# Editing a minibinder against a flavin-dependent oxidoreductase

A tryptophan on one of the target's strands lay where two strands of the binder met the site, and side chains from both rested against it. The target was an LLM class flavin-dependent oxidoreductase from Actinomycetes, and the binder was a 65-residue minibinder. Every structure and binding outcome here was computed, and none was measured.

Target sequence: MRIGLTGGGSSADKIVQQAKEAEAEGFTSLWYASAVTGDPLVAMAVAGRETARIELGTAVLQTYPCHPLLQANRAASVVSAMNRPGFTLGLGPSHEGLIRDVYGLSYDHPGRSTEEYVTILTGLLRGEAVDVKGEDWTARTAERMVPISHPVPVLLAALSPRLLRVAGQLADGVVLW

Starting binder: MIEVEVGGRKVVIPPPPGSETEVRVDEEENTAEIINPDRIIKVRVVPRPDGSFILQIEIEDRRRR

Folding the sequences together gives this model.
């Protein structure tokens, strides 16, 4: 059992400083929640570049606002900018209020949407060719379309039986809010 | 965040307020039991015939009320 810090803030400088201080104090990991007012991945890339060993992760980003091909490229870019392993992508479908009322997107089938999303995302992060034509997400790619310099583990936020099965079959673990 | 690794799979949980979490891991069976005041989380990593693994999770709400 490990205890990782939960960080946050409105600026990349604050997140970078949190990561540097946590590493200097001997913490092994730092987790950021999704933010409507910023991009945790930009902050993670800079914080990971400014640190040597601390593991960084999102707990969690939303699936709906960002196509899984773009998300795979973003995650791969984080570890590339870090120039080291130690970034974990936690993601999930969030909740109806945020998706519908703030983003203005459909939230009709979060289980199916997430299954399609994770199928595409994890295939891309493994360097596989992907050929998925889903109800919510479509991606058709060659092998190694996403350049991967370091492994990016994927965690799924999951509490429903369907999402727990998806996480168990396709992801590297779960976040249990 | 509380982090538990079982059979190469990671389970991440926000800690419950003001409480200790008990974790029981059986590395031989690839199982874990994560015990909080509000829930018990049972985890099993199961090998598949093609050499891959799946993660099975059962969550039990605790009846303290």
């Amino acid at each position: 059992m490990r205890i990782g810090l939960t960080g946050g803030g409105s600026s990349a400088d604050k997140i970078v400083q949190q990561a540097k201080e946590a590493e200097a104090e001997g913490f092994t990991s730092l987790w950021y929640a999704s933010a409507v007012t910023g991009d945790p991945l930009v902050a993670m890339a800079v914080a990971g570049r400014e640190t040597a060993r601390i593991e960084l992760g999102t707990a969690v980003l939303q699936t709906y606002p960002c196509h899984p091909l773009l998300q795979a490229n973003r995650a791969a870019s984080v570890v590339s900018a870090m120039n080291r392993p130690g970034f974990t992508l936690g993601l999930g479908p969030s909740h109806e209020g945020l998706i519908r009322d703030v983003y203005g997107l459909s939230y009709d089938h979060p289980g199916r949407s997430t299954e399609e999303y994770v199928t595409i995302l994890t295939g891309l992060l493994r360097g596989e060719a992907v050929d998925v034509k889903g109800e919510d997400w479509t991606a058709r790619t060659a092998e190694r379309m996403v350049p991967i310099s370091h492994p990016v583990p994927v965690l799924l936020a999951a509490l429903s039986p369907r999402l727990l099965r998806v996480a168990g079959q396709l992801a590297d673990g779960v976040v249990l809010w | 965040m509380i982090e538990v690794e079982v059979g190469g799979r990671k389970v991440v949980i926000p800690p419950p307020p003001g409480s200790e979490t008990e974790v029981r891991v059986d590395e031989e069976e690839n199982t874990a039991e994560i015990i909080n005041p509000d829930r018990i989380i049972k985890v099993r990593v199961v090998p598949r015939p093609d050499g891959s693994f799946i993660l099975q999770i059962e969550i039990e709400d605790r009846r303290r009320r």

The tryptophan was target W31. Binder strand 1 paired through backbone hydrogen bonds with target R2 and G4, and strand 2 with target D172, V174 and L176. Strands 5 and 6 covered a nonpolar patch formed by target L164, V174 and L176.

## Design 1: E to I at position 3, P to M at position 14

As long as both edits were included, the binder was predicted to outbind the starting design. On strand 1, binder E3 had a salt bridge to target R2 and hydrogen bonds to S29 and W31, but sat near the like-charged target E55. Isoleucine gave up these polar interactions and kept the backbone pairing and W31 packing.

On strand 2, proline had rested on target W177. Methionine, which has the backbone NH that proline lacks, paired with target L176 and touched V175, while a few neighboring contacts with L176 and W177 lapsed. Either reduced repulsion or longer strand pairing may have helped. Both edits entered the running best.

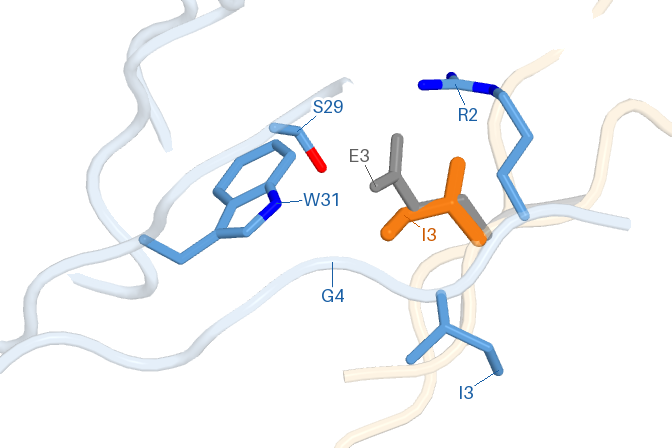
E to I at position 3 beside target R2, S29 and W31, with the old side chain gray, the new one orange and target residues blue. These views use one predicted model apiece and draw its polar contacts as dashes; some don't hold up in repeat predictions, and the text doesn't count them.

## Design 2: L to F at position 55

With phenylalanine installed, the design was predicted to be equivalent to the running best. Leucine on strand 6 had only grazed target L164, A167, G168 and V174. The larger ring packed against these and G173, but the added contact brought no evident benefit, and leucine stayed.

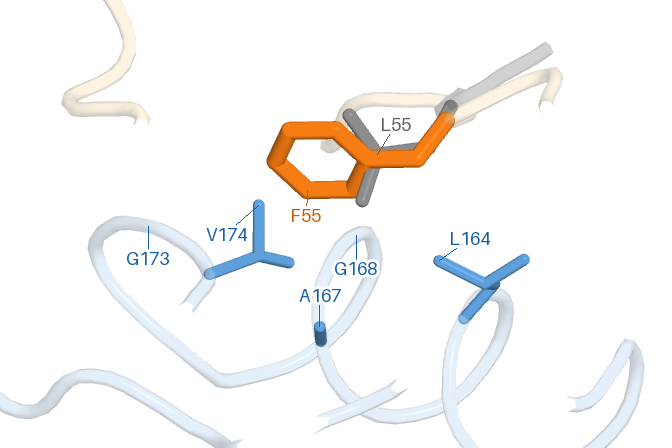
L to F at position 55 among target L164, A167, G168, G173 and V174.

## Design 3: I to L at position 34

When leucine went into position 34, predicted affinity fell. Neither side chain at this strand 4 position made lasting contact with the target, so the contacts did not explain the loss. Isoleucine's greater preference for strands may have supported the binder's fold. The edit was dropped.

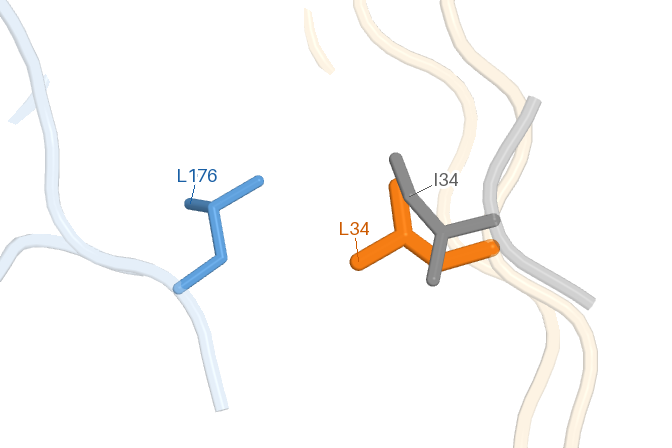
I to L at position 34, shown with target L176.

## Design 4: M to F at position 1

This edit weakened predicted binding. Like methionine, phenylalanine at the start of strand 1 paired with target G4 and packed against G4 and W31. It also reached target T6 and A59, while binder M14 lost contact with target V175. The rigid ring may have fitted less well than the flexible methionine, which was retained.

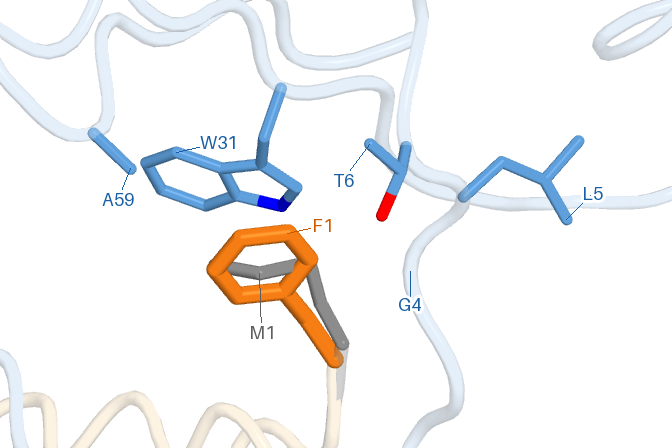
M to F at position 1 beside target G4, T6, W31 and A59.

## Design 5: R to Q at position 9, L to K at position 55

As long as it carried this pair, the binder was expected to underperform the running best. Glutamine on strand 2 only brushed the target loop around D172, much as arginine had. Binder K55 gained hydrogen bonds to the backbone of target G168 and A171, but brought a charge beside the nonpolar patch. That charge, or the one removed near D172, may have been the cost. Neither edit was kept.

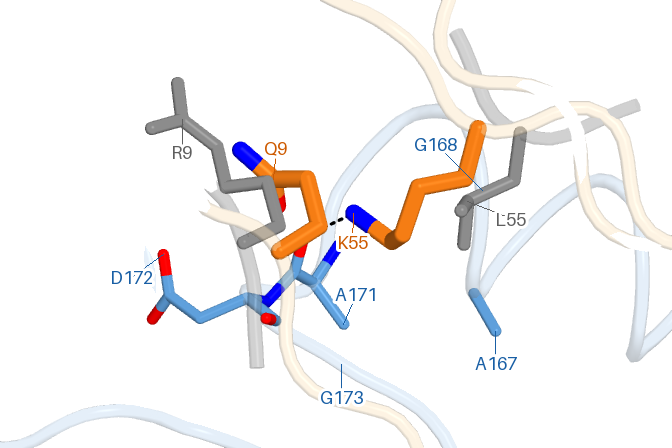
L to K at position 55 and R to Q at position 9 near target G168, A171 and D172, with the old binder laid onto the new pose.

## Design 6: K to F at position 10

With phenylalanine at position 10, the design was modelled as an inferior binder. Lysine on strand 2 had packed against target L155 and formed a salt bridge with E55, despite the nearby positive charge of target R2. The ring preserved the packing and strand pairing, which pointed to the missing salt bridge as the likely cause. Lysine stayed.

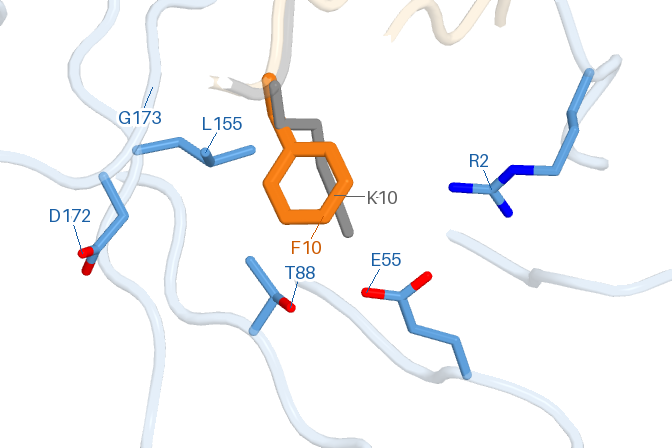
K to F at position 10 among target R2, E55, L155 and D172.

## Design 7: V to N at position 11, I to V at position 59

When these edits went in, predicted affinity fell sharply, and the binder could not be placed reliably. Binder V11 on strand 2 had covered target V174 and L176, and I59 on strand 6 had touched target L159. A polar amide probably suited that surface poorly, although the shortening at position 59 could also have contributed. Both were discarded.

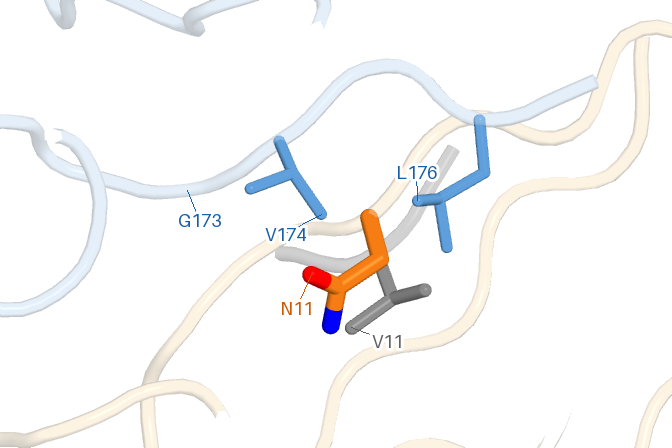
V to N at position 11 with target G173, V174 and L176.

## Design 8: K to G at position 10, R to H at position 39

Together these edits greatly weakened predicted binding and left the bound arrangement uncertain. Glycine had no side chain to reach target E55 or L155 and may have loosened strand 2. On strand 5, histidine replaced an arginine that had hydrogen-bonded to the backbone of target W177. Their effects could not be separated, and neither was kept.

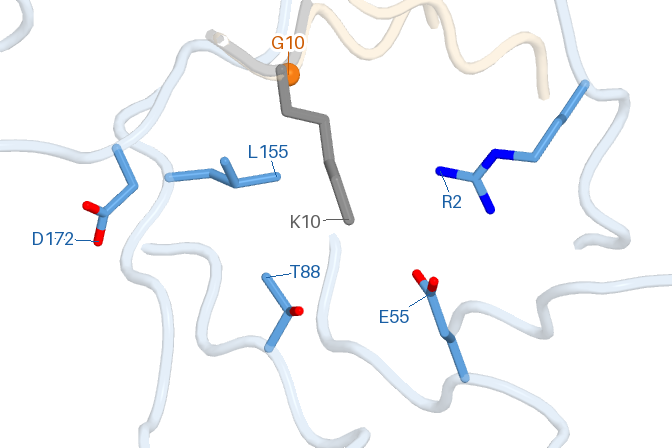
K to G at position 10 with target R2, E55 and L155.

## Design 9: V to H at position 43, I to L at position 59

With both included, the binder was predicted to fall far behind the running best, and no dependable complex emerged. Binder V43 on strand 5 had lightly touched target L176, while I59 had rested on target L159. The bulkier, more polar histidine or leucine's different branching may have disturbed this nonpolar packing. The pair was dropped.

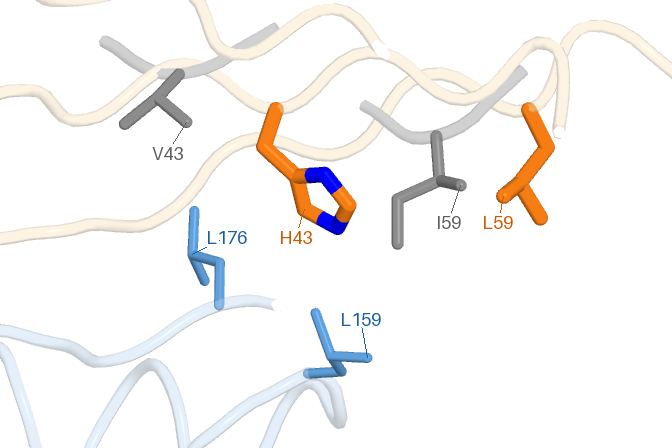
I to L at position 59 and V to H at position 43 near target L159 and L176, with the variant laid onto the earlier design's pose.

## Design 10: V to I at position 12, V to N at position 43

With these edits installed, the design was computed to be a far inferior binder, its placement too uncertain to reveal new contacts. Binder V12 on strand 2 had paired with target V174 and L176 and packed against W31 and V175. Isoleucine may have crowded that space, but this was also the second large loss involving a polar residue at position 43. Both valines stayed.

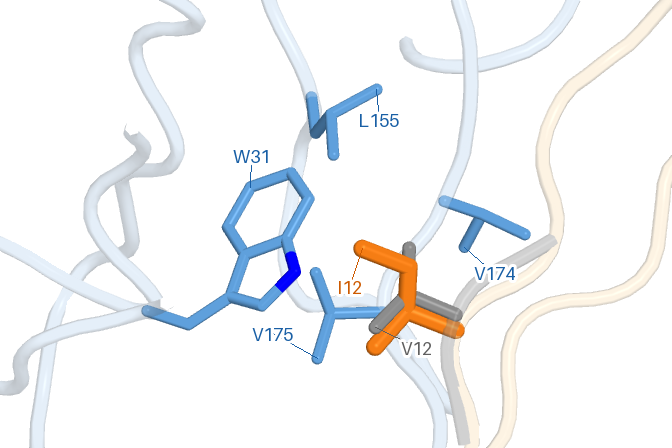
V to I at position 12 with target W31, L155, V174 and V175.

## Design 11: R to N at position 39, L to Q at position 55

When both amides were put into the binder, predicted affinity fell. The short asparagine lost arginine's hydrogen bond to the backbone of target W177. Binder Q55 made a backbone bond with target G168, which leucine had only brushed, and binder K10 slipped off target L155. Lost contacts or polarity beside the nonpolar patch could have been responsible. Neither edit was carried forward.

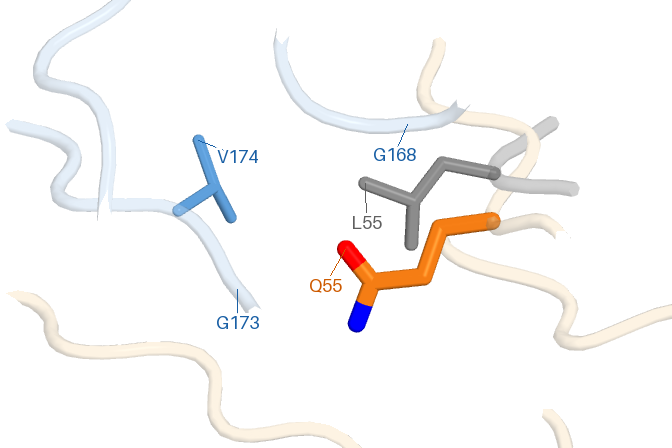
L to Q at position 55 near target G168, G173 and V174, with the old binder laid onto the new pose.

## Design 12: V to A at position 12

This edit had essentially no effect on predicted binding. Alanine lost valine's contact with target W31 but kept the V175 packing and backbone bonds to V174 and L176, while binder L55 settled against target L164. Backbone pairing appeared to matter more here than side-chain bulk. The running best kept valine.

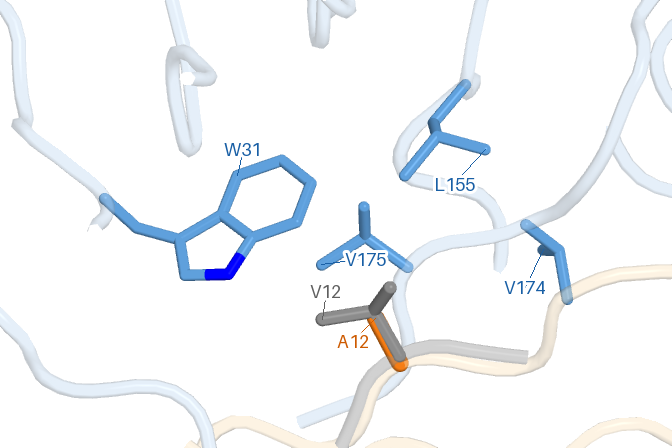
V to A at position 12 beside target W31, L155, V174 and V175.

## Design 13: R to K at position 9

As long as lysine occupied position 9, the binder was predicted to outbind the running best. Arginine had scarcely reached target D172. Lysine packed against it and hydrogen-bonded to the backbone of target A171, suggesting that a slimmer side chain of the same charge fitted this loop better. This design became the running best.

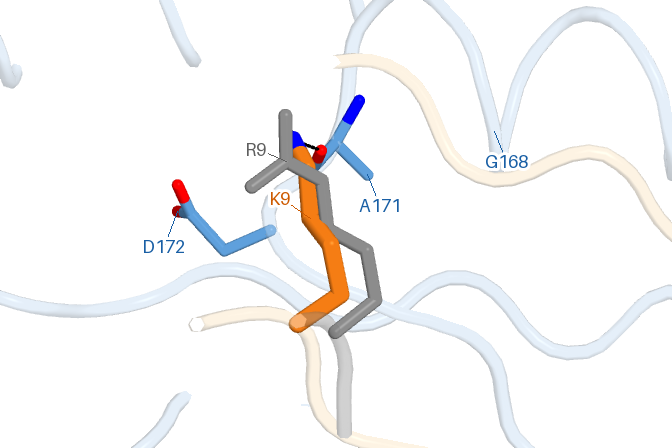
R to K at position 9 beside target G168, A171 and D172.

## Design 14: I to H at position 13, R to Q at position 39

With this pair installed, the design was modelled as an equivalent binder. Isoleucine on strand 2 had grazed target L176, whereas histidine bonded to its backbone and leaned on W177. Glutamine preserved arginine's bond to the W177 backbone. Elsewhere, binder V12 gained target L155 and binder M14 lost target V175. The changes may have balanced out, and neither edit was adopted.

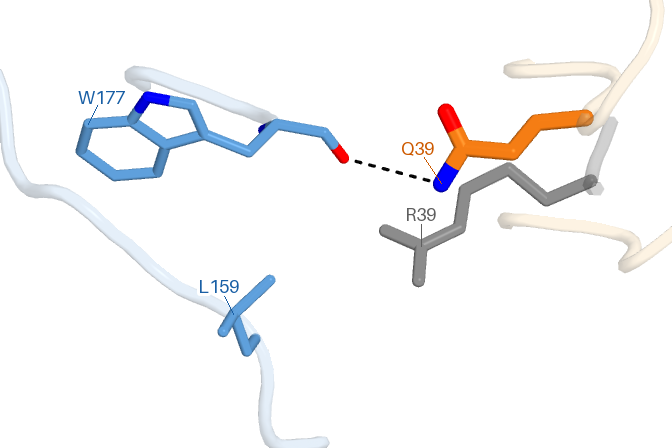
R to Q at position 39 with target L159 and W177.

## Design 15: I to N at position 3, V to I at position 12

When these edits were introduced, computed affinity fell. Asparagine traded isoleucine's packing against target W31 for a hydrogen bond to S29, and binder E5 lost its salt bridge to target R2. Binder I12 kept valine's contacts and added target L155. The losses along strand 1 were a plausible cause, though crowding at position 12 remained possible. Both edits were dropped.

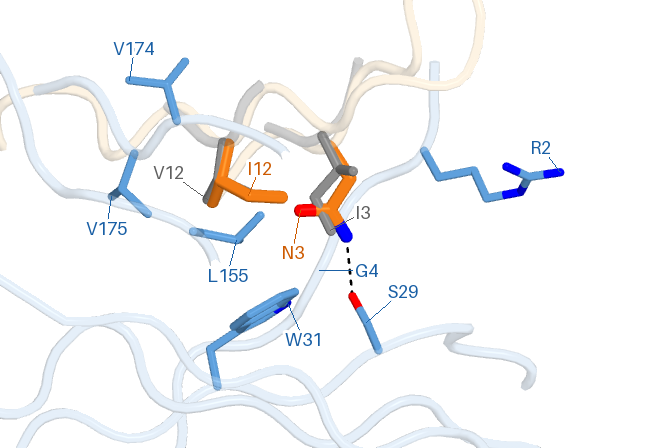
V to I at position 12 and I to N at position 3 among target R2, S29, W31, L155 and V175.

## Design 16: I to L at position 13, E to R at position 27

These edits improved predicted binding. Leucine packed against target L176 and W177, where isoleucine had only skimmed L176, although binder M14 lost contact with target V175. Position 27, in a binder loop, had no persistent target contact before or after. Leucine's packing offered the more direct explanation, but the charge reversal could also have contributed. Both were carried forward.

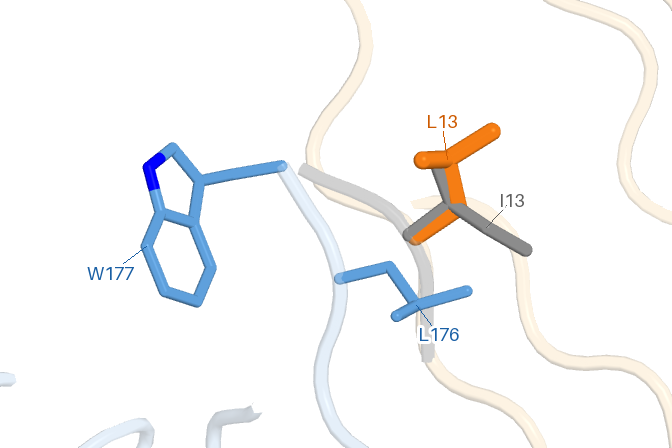
I to L at position 13 beside target L176 and W177.

## Design 17: M to S at position 1, V to I at position 12

As long as both were present, the binder was predicted to trail the running best by a wide margin. Serine kept the pairing with target G4 and added a hydrogen bond to its backbone, but lost methionine's packing against G4 and W31. Binder I12 again added target L155. Uncovering W31 may have been costly, though the isoleucine's share was unknown. Neither edit was kept.

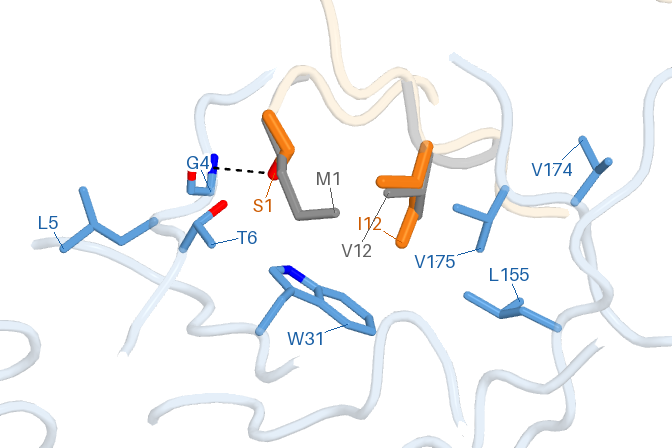
V to I at position 12 and M to S at position 1 among target G4, W31, L155 and V175.

## The final design and what the target favored

Design 16 was the overall best and was predicted to bind far better than the start. It carried E to I at position 3, R to K at position 9, I to L at position 13, P to M at position 14 and E to R at position 27.

Final binder: MIIVEVGGKKVVLMPPPGSETEVRVDREENTAEIINPDRIIKVRVVPRPDGSFILQIEIEDRRRR

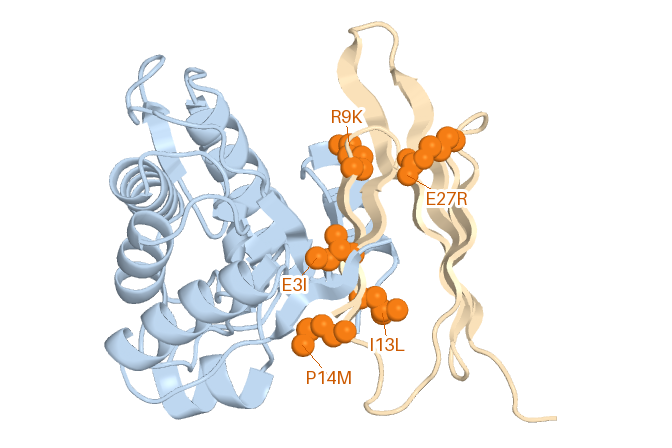
The whole final complex, with the target pale blue, the binder pale orange and side chains that differ from the start as orange spheres.

The predictions favored a binder that paired its backbone with two target segments, using positions 1 and 3 against target G4 and R2, and positions 10, 12 and 14 along target D172 to L176. They favored methionine at binder position 1 and isoleucine at 3 over target W31, with leucine at 13 and methionine at 14 beside target W177. Position 12 accepted valine or alanine.

Among polar contacts, the predictions favored lysine at binder position 9 for target A171 and D172, lysine at 10 for target E55, and a donor at 39, arginine or glutamine, long enough to reach the target W177 backbone. Around target L164, V174 and L176, they favored keeping binder positions 11, 41, 43, 55, 57 and 59 nonpolar, though that evidence came largely from contacts and paired edits.

The predictions argued against phenylalanine at binder position 1 or 10 and leucine at 34. Less certainly, because the edits came in pairs, they also disfavored isoleucine at 12 and polar replacements at 1, 3, 11, 43 and 55, even where these added a hydrogen bond.